The target is a muconolactone isomerase domain-containing protein.

Target sequence: MRTMLVIHMDTQKASRMIDNNEMAQFMQSALERLRPEAAYFGPHGGARTAFVVIDLEEPSQLPSITEPFFSQLGATIEMFPVMTADDVRTGLQQLASS

Starting minibinder sequence: MTKLEELQKKAKEVLEEIESSKEDPIFLAFLLWFRYLFGDYDDESGVYAVVEVVGGKVKIYVFEN

The predicted pose of the binder on its target:
Amino acid sequence: MRTMLVIHMDTQKASRMIDNNEMAQFMQSALERLRPEAAYFGPHGGARTAFVVIDLEEPSQLPSITEPFFSQLGATIEMFPVMTADDVRTGLQQLASS
Amino acid sequence: MTKLEELQKKAKEVLEEIESSKEDPIFLAFLLWFRYLFGDYDDESGVYAVVEVVGGKVKIYVFEN
């Protein structure tokens, strides 16, 4: 299922990982696990924020996806399903048929 | 050079580095955004960058409040 993750990073922990040159290794490992179809990076609410679109196949994937962000970046994560324009069209067709 | 012009120059350099690399564009966009582009948000200038990566294509937008 196509899922948006909004990853709000703790300012001090994120800055420390950059200063210690730990961020590259963290992100390489995270991206191998997440394999996002799209990503957006910018400030949100005064914090470094990543908006990452993934295919969440099973809920049991969540601990391995989220725990590194919780423990290493002090992150807060929001999650919700998202649709492409094609998904919206398909869903509206199905609604009309029900 | 203004803070806006400095960030625009950094953003252009970051984009060129991503486009010339064989590495994953999401990986590079994230690292280079963290290292070079987000830090200026903290300097109270009101100038910041947003990075978009879709389908392997990278765009960088620079804003002033």
């Amino acid at each position: 299922m196509r899922t948006m993750l909004v990853i709000h990073m703790d300012t001090q922990k994120a800055s420390r990982m950059i200063d210690n040159n730990e961020m590259a290794q963290f992100m390489q490992s995270a991206l191998e696990r997440l394999r996002p179809e799209a990503a957006y990076f910018g400030p949100h609410g005064g914090a470094r924020t990543a908006f990452v679109v993934i295919d969440l196949e099973e809920p049991s994937q969540l601990p391995s996806i989220t725990e590194p962000f919780f423990s290493q970046l002090g992150a807060t994560i929001e999650m919700f399903p998202v649709m492409t324009a094609d998904d919206v069209r398909t869903g509206l067709q199905q609604l009309a048929s029900s | 050079m203004t803070k806006l012009e400095e960030l625009q120059k950094k953003a252009k350099e970051v984009l060129e580095e991503i486009e010339s690399s064989k590495e994953d564009p999401i990986f590079l966009a994230f690292l280079l955004w963290f290292r070079y582009l987000f830090g200026d948000y903290d300097d109270e200038s009101g100038v910041y960058a947003v990075v978009e990566v879709v389908g392997g294509k990278v765009k960088i937008y620079v804003f002033e409040n």

All structures and changes in binding described here are computed predictions rather than measurements.

The Glu52 to Gln mutation in the binder is predicted to leave affinity for the target about the same. Position 52 lies on the binder's first strand, and both side chains rest against target Tyr40. Glutamine keeps the length and polarity of glutamate, so the negative charge itself seems to matter little. The starting design remains the running best.

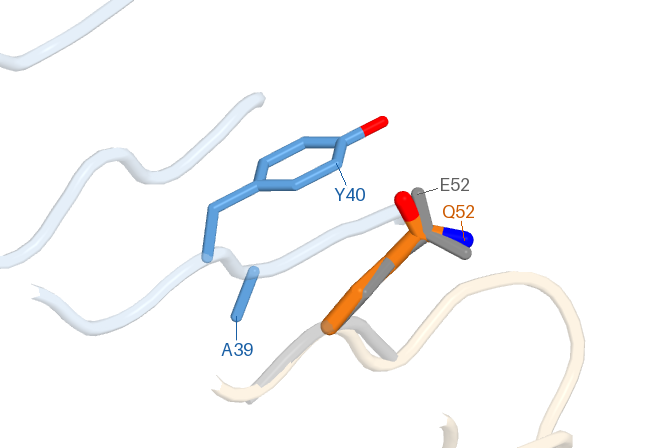
Binder Glu52 to Gln beside target Ala39 and Tyr40, with the old side chain in gray, the new one in orange and target residues in blue. Throughout, dashed lines are the polar contacts of just the one model drawn; the text counts only contacts that most of the models share.

What is modeled next is Phe27 to Met, Glu52 to Arg and Val53 to Ala together, and the combination appears to impair binding. In the running best, Phe27 on the second helix contacts target Ala24, Met27, Gln28 and Leu31. On the first strand, Glu52 meets target Tyr40, and Val53 shares a backbone hydrogen bond with target Ala39. The mutant cannot be placed reliably on the target, and no single mutation can be blamed. None is retained.

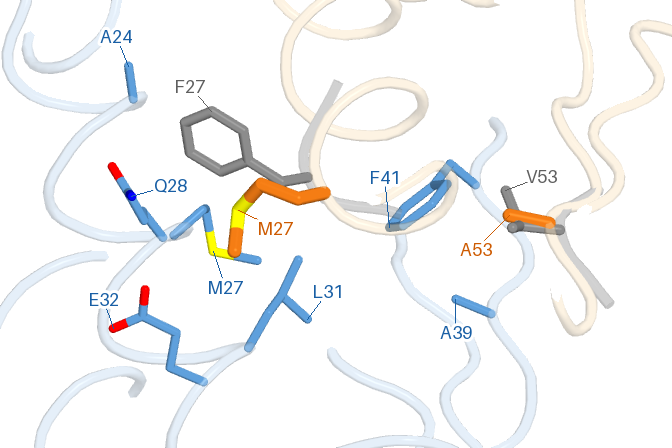
Binder Phe27 to Met and Val53 to Ala, with target residues including Met27, Leu31, Ala39 and Phe41.

Changing Trp33 to Asn is expected to leave the design a weaker binder of the target. Trp33 extends from the second helix across target Phe41, Gly42 and Arg48. The mutant has no dependable bound model, but a short polar amide probably cannot replace the broad surface of the indole ring. Trp33 stays.

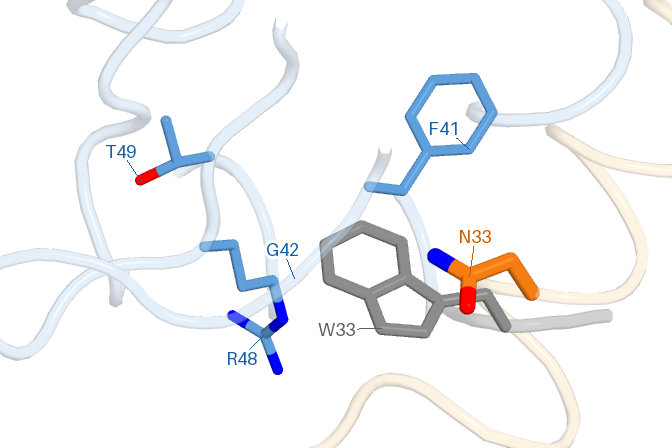
Binder Trp33 to Asn, with target Phe41, Gly42, Arg48 and Thr49.

For Phe27 to Ile, the predicted binding verdict is unfavorable. The phenyl ring lies against the target helix bearing Ala24, Met27, Gln28 and Leu31, whereas the mutant's placement is too uncertain to assign contacts. Isoleucine is also hydrophobic, so the difficulty may be its shape, which branches next to the backbone. The mutation is dropped.

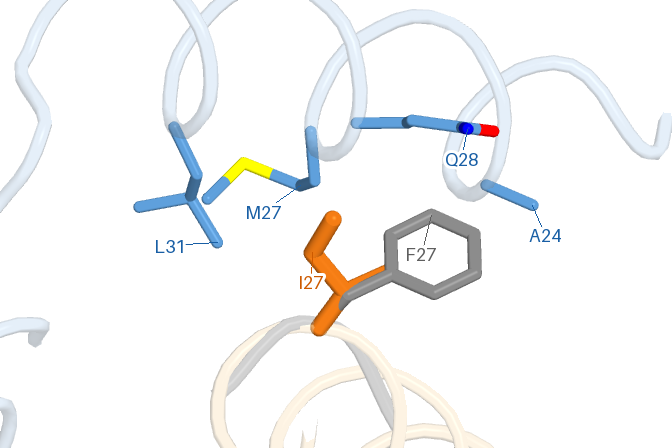
Binder Phe27 to Ile, with target Ala24, Met27, Gln28 and Leu31.

The Val53 to Met mutation is predicted to compromise affinity for the target. Binder Val53 and Val51 form backbone hydrogen bonds with target Ala39 and Phe41, respectively, pairing a strand from each protein. Valine favors strand geometry more than methionine does, which may matter here, although the mutant yields no reliable complex to inspect. The running best is still the starting design.

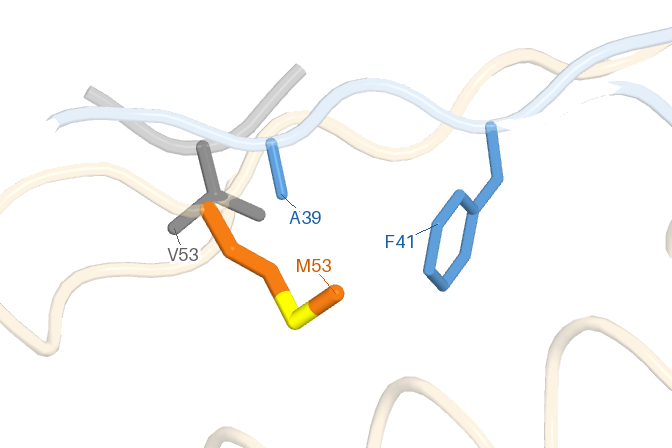
Binder Val53 to Met, with target Ala39 and Phe41.

What is modeled in this case is Phe34 to Leu, and it appears to enhance binding to the target. Phe34, on the second helix, touches target Met9, Ala14, Ile18, Met23 and Arg48, while leucine keeps only Ile18 and Arg48 in this model. Elsewhere, binder Phe27, Tyr41 and Val54 lose touch with target Met27, Gly46 and Tyr40, respectively. These losses do not explain the gain, though a smaller hydrophobic side chain may fit with less strain. This mutant becomes the running best.

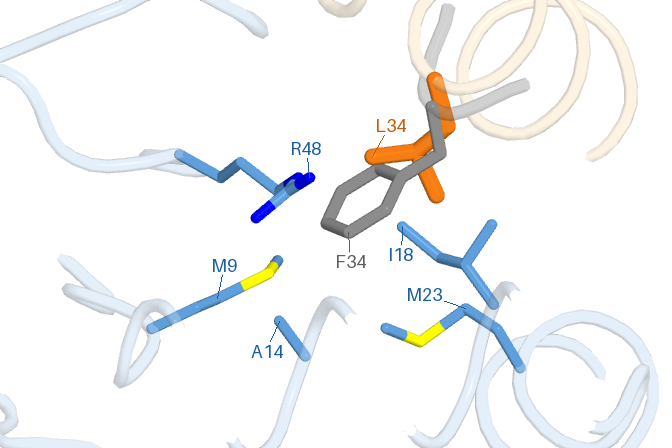
Binder Phe34 to Leu, with target Met9, Ala14, Ile18, Met23 and Arg48.

Changing Phe27 to Leu is expected to make the design a much stronger binder. In the running best, Phe27 contacts target Ala24, Gln28 and Leu31; leucine keeps the latter two and trades target Ala24 for Met27. Isoleucine fared poorly here in the starting design, which suggests that shape matters beyond hydrophobicity. Leucine branches farther from the backbone, suits a helix well and may nest more closely against the target helix. Leu27 is carried forward with Leu34.

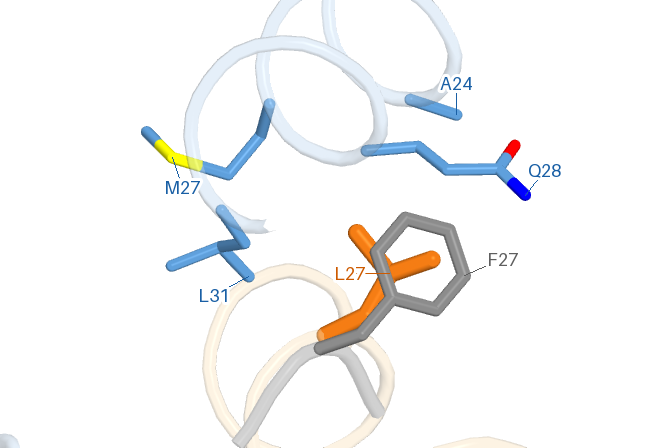
Binder Phe27 to Leu, with target Ala24, Met27, Gln28 and Leu31.

For Ile26 to Gln, the computed verdict on binding is unfavorable. Ile26, on the second helix, sits against target Leu31 and Ala39. Glutamine gives up this packing for a hydrogen bond to the backbone of target Pro36. That bond presumably fails to repay the loss of nonpolar contact and the cost of taking an amide out of water. Ile26 is kept.

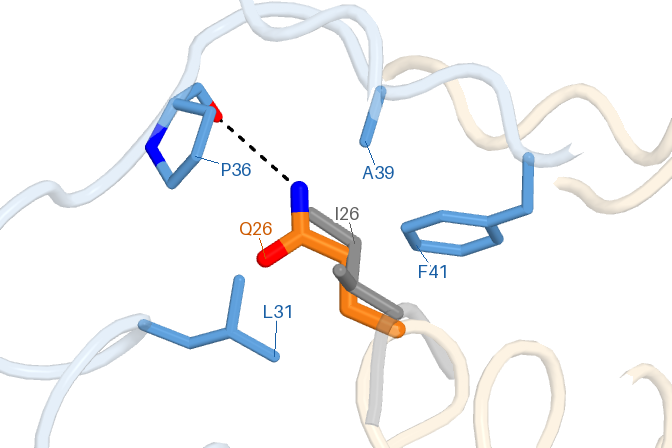
Binder Ile26 to Gln, with target Leu31, Pro36, Ala39 and Phe41.

The Leu4 to Lys, Phe38 to Ala and Tyr41 to Asp mutations are together predicted to boost affinity for the target. Position 4, on the first helix, has no consistent target contact before or after. In the binder loop, Phe38 covers target Pro43, Ala47 and Arg48, whereas alanine touches only the arginine. Binder residue 41 shifts from the region of target Pro43 to target Thr11.

Nearby, the backbone of binder Gly39 gains a hydrogen bond to target Arg48, binder Trp33 reaches target Met9, and binder Leu34 loses target Arg48. Removing two bulky rings may let the loop settle against the target, but the individual contributions cannot be separated. All three mutations enter the running best.

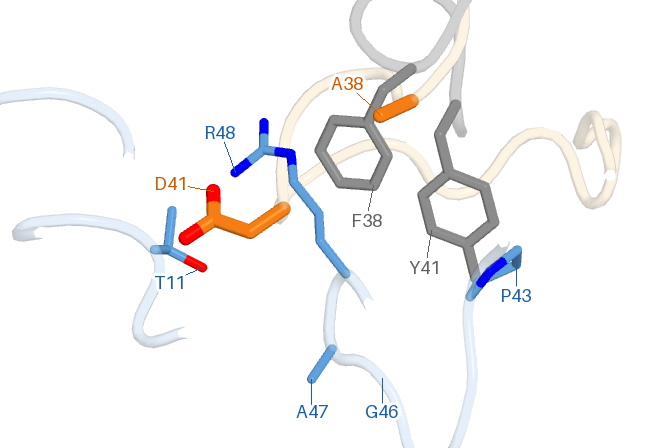
Binder Phe38 to Ala and Tyr41 to Asp, with target Thr11, Pro43, Gly46, Ala47 and Arg48.

Modeled here is Glu52 to Tyr, which appears to impair binding to the target. Tyrosine lies against target Tyr40 as glutamate does, and binder Val54 now touches that ring too. The contacts do not account for the decline, but the tolerance of glutamine suggests that a flexible polar side chain suits this position better than an aromatic one. Glu52 remains.

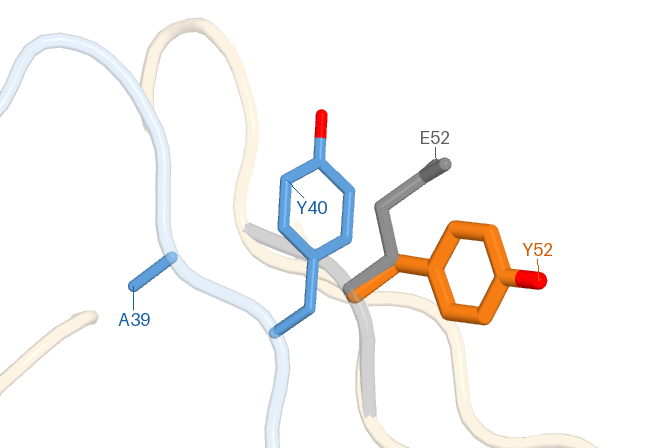
Binder Glu52 to Tyr, with target Ala39 and Tyr40.

Changing Val53 to Met, this time in the current running best, is expected to leave a much weaker binder. Methionine preserves the backbone hydrogen bond to target Ala39 and adds packing against that residue. However, binder Ile26 loses target Ala39, and binder Trp33 loses target Met9. The longer side chain may crowd the second helix out of position, which would also fit its poor showing in the starting design. Valine is retained.

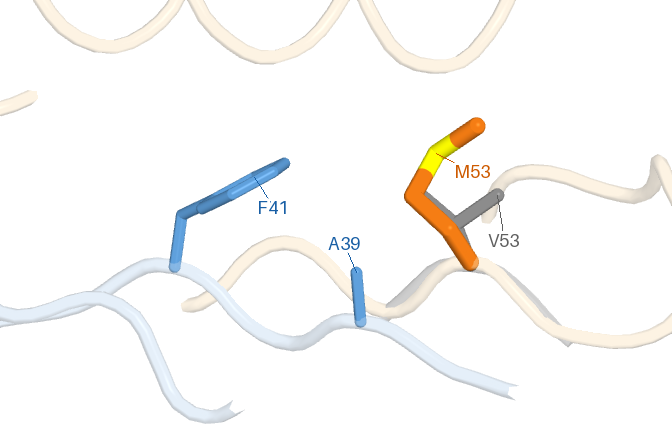
Binder Val53 to Met, beside target Ala39 and Phe41.

For Ile26 to Glu, Leu27 to Val and Tyr48 to Phe combined, the predicted binding verdict is strongly unfavorable. Where Ile26 is seated on target Leu31 and Ala39, glutamate only grazes target Leu31, Pro36 and Phe41. Valine keeps target Met27 and Gln28 but no longer reaches target Leu31. Binder position 48, on the first strand, meets target Pro43 with either ring.

New contacts from binder Leu34 to target Arg48 and from binder Val54 to target Ala38 evidently do not compensate. Poorer hydrophobic coverage of target Leu31 is a plausible cause, though no mutation is tested alone. The set is discarded.

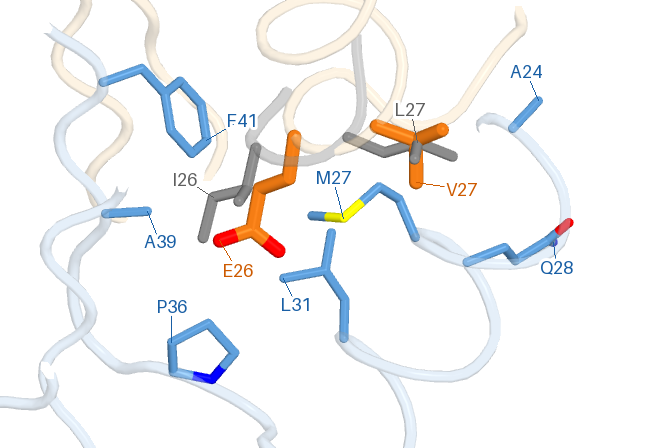
Binder Leu27 to Val and Ile26 to Glu, with target residues including Met27, Gln28, Leu31 and Pro36.

The Asp24 to Pro mutation is predicted to spare affinity for the target. Asp24, in the loop before the second helix, only brushes target Leu31, and proline makes no persistent contact. With so little interaction at stake, removing the charge and stiffening the backbone seem to have little net effect. The running best is unchanged.

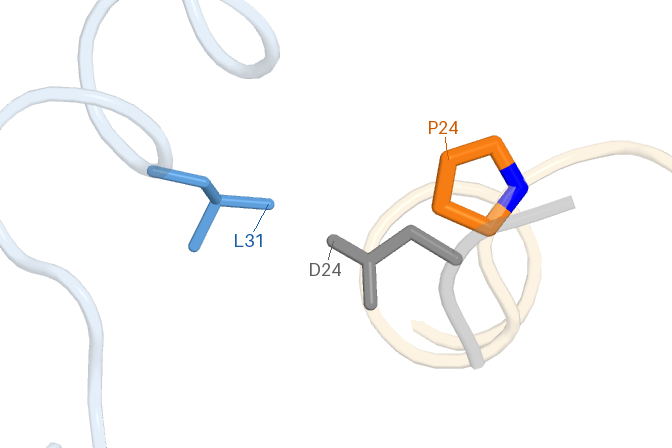
Binder Asp24 to Pro, with target Leu31.

What is modeled in this mutant is Glu52 to Leu, and it appears to impair binding severely. Leucine still touches target Tyr40, while binder Leu34 gains target Arg48 and binder Val54 gains target Tyr40, so lost packing is not the explanation. Taken with the glutamine and tyrosine mutants, the result points to a preference for a polar tip, perhaps because it remains partly in water. Glu52 is kept.

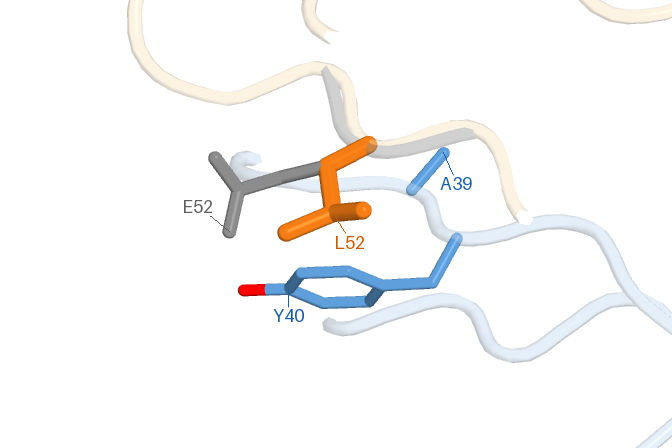
Binder Glu52 to Leu, with target Ala39 and Tyr40.

Changing Trp33 to Tyr is expected to give a weaker binder of the target. Tryptophan spans target Met9, Phe41, Gly42 and Arg48, whereas tyrosine holds only Phe41 and Gly42. Binder Ala29 picks up a contact with target Phe41, apparently too little to make up the difference. As with asparagine, the smaller side chain seems unable to cover the same surface, and Trp33 stays.

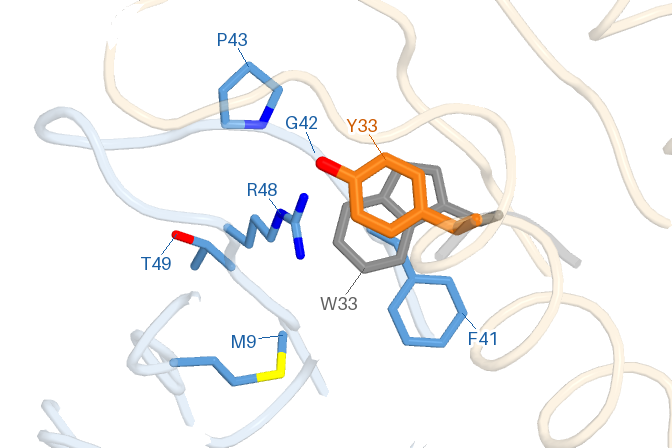
Binder Trp33 to Tyr, with target residues including Met9, Phe41, Gly42 and Arg48.

For Ile26 to Glu, Gly39 to Asp and Lys57 to Glu together, the computed binding verdict is unfavorable. Binder residue 26 keeps target Leu31 but exchanges target Ala39 for Pro36. In the loop, Asp39 forms a salt bridge with target Arg48 in place of the glycine's backbone hydrogen bond. Position 57, on the binder's second strand, has no lasting target contact in either form.

Binder Glu52 also gains a hydrogen bond to target Tyr40 and binder Val54 reaches target Ala38, while binder Asp41 leaves target Thr11. The cost of a charge beside target Leu31 may outweigh the new polar interactions, but the loss of loop flexibility or the charge reversal could also contribute. None of the three is carried forward.

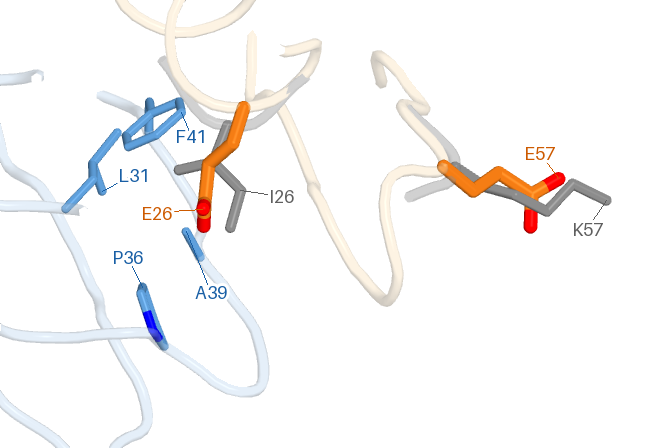
Binder Ile26 to Glu and Lys57 to Glu, with target Leu31, Pro36, Ala39 and Phe41.

The Leu31 to Tyr mutation in the binder is predicted to compromise affinity greatly. This leucine, on the second helix, nestles against target Met23 and Ala24, whereas tyrosine makes no stable contact with the target. The only contact gained is between binder Val54 and target Tyr40. The larger, rigid ring with its hydroxyl group probably cannot occupy the leucine's place, and the mutation is dropped.

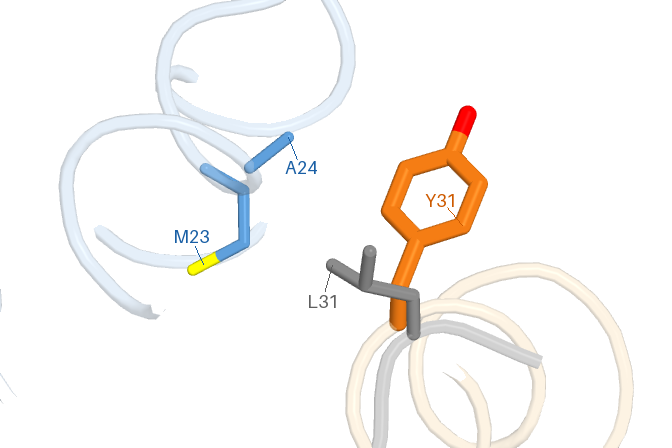
Binder Leu31 to Tyr, with target Met23 and Ala24.

The best design overall carries Leu4 to Lys, Phe27 to Leu, Phe34 to Leu, Phe38 to Ala and Tyr41 to Asp. It is predicted to bind far better than the starting design, and its interface is modeled with confidence.

Final sequence: MTKKEELQKKAKEVLEEIESSKEDPILLAFLLWLRYLAGDDDDESGVYAVVEVVGGKVKIYVFEN

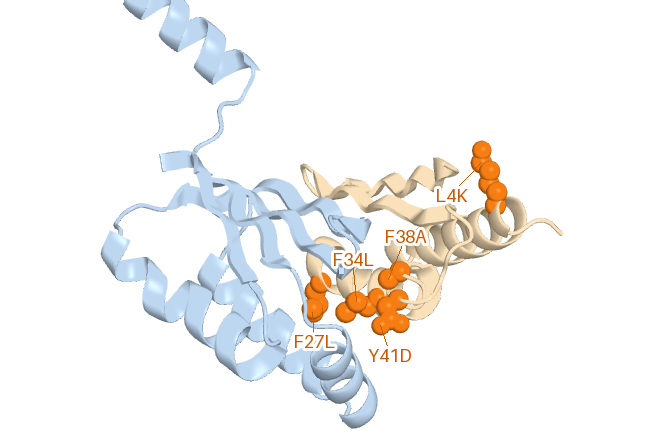
The final complex, with the target in pale blue, the binder in pale orange and side chains that differ from the start as orange spheres.

Against this target, the predictions favor a hydrophobic helix face next to a pairing strand. On the helix, they favor Ile26 against target Leu31 and Ala39, Leu27 against target Met27, Gln28 and Leu31, Leu31 against target Met23 and Ala24, and Leu34 against target Ile18 and, in the final model, Met23. Leucine is preferred to phenylalanine at binder positions 27 and 34, but position 33 does best with the full reach of tryptophan across target Met9, Phe41, Gly42 and Arg48. Binder Phe30, which is never varied, contacts target Met9, Met23, Met27 and Phe41.

On the strand, the favored design keeps the backbone hydrogen bonds from Val51 and Val53 to target Phe41 and Ala39, with a polar side chain such as glutamate or glutamine at position 52 and with Tyr48 against target Pro43. In the loop, it sets the small Ala38 and Gly39 beside target Arg48 and Asp41 beside target Thr11, an arrangement supported only by combined mutants. The predictions disfavor polar residues at binder position 26, branching next to the backbone at 27, tyrosine at 31, smaller side chains at 33, leucine or tyrosine at 52 and methionine at 53. An added contact, hydrogen bond or salt bridge is not by itself a sign of better predicted binding.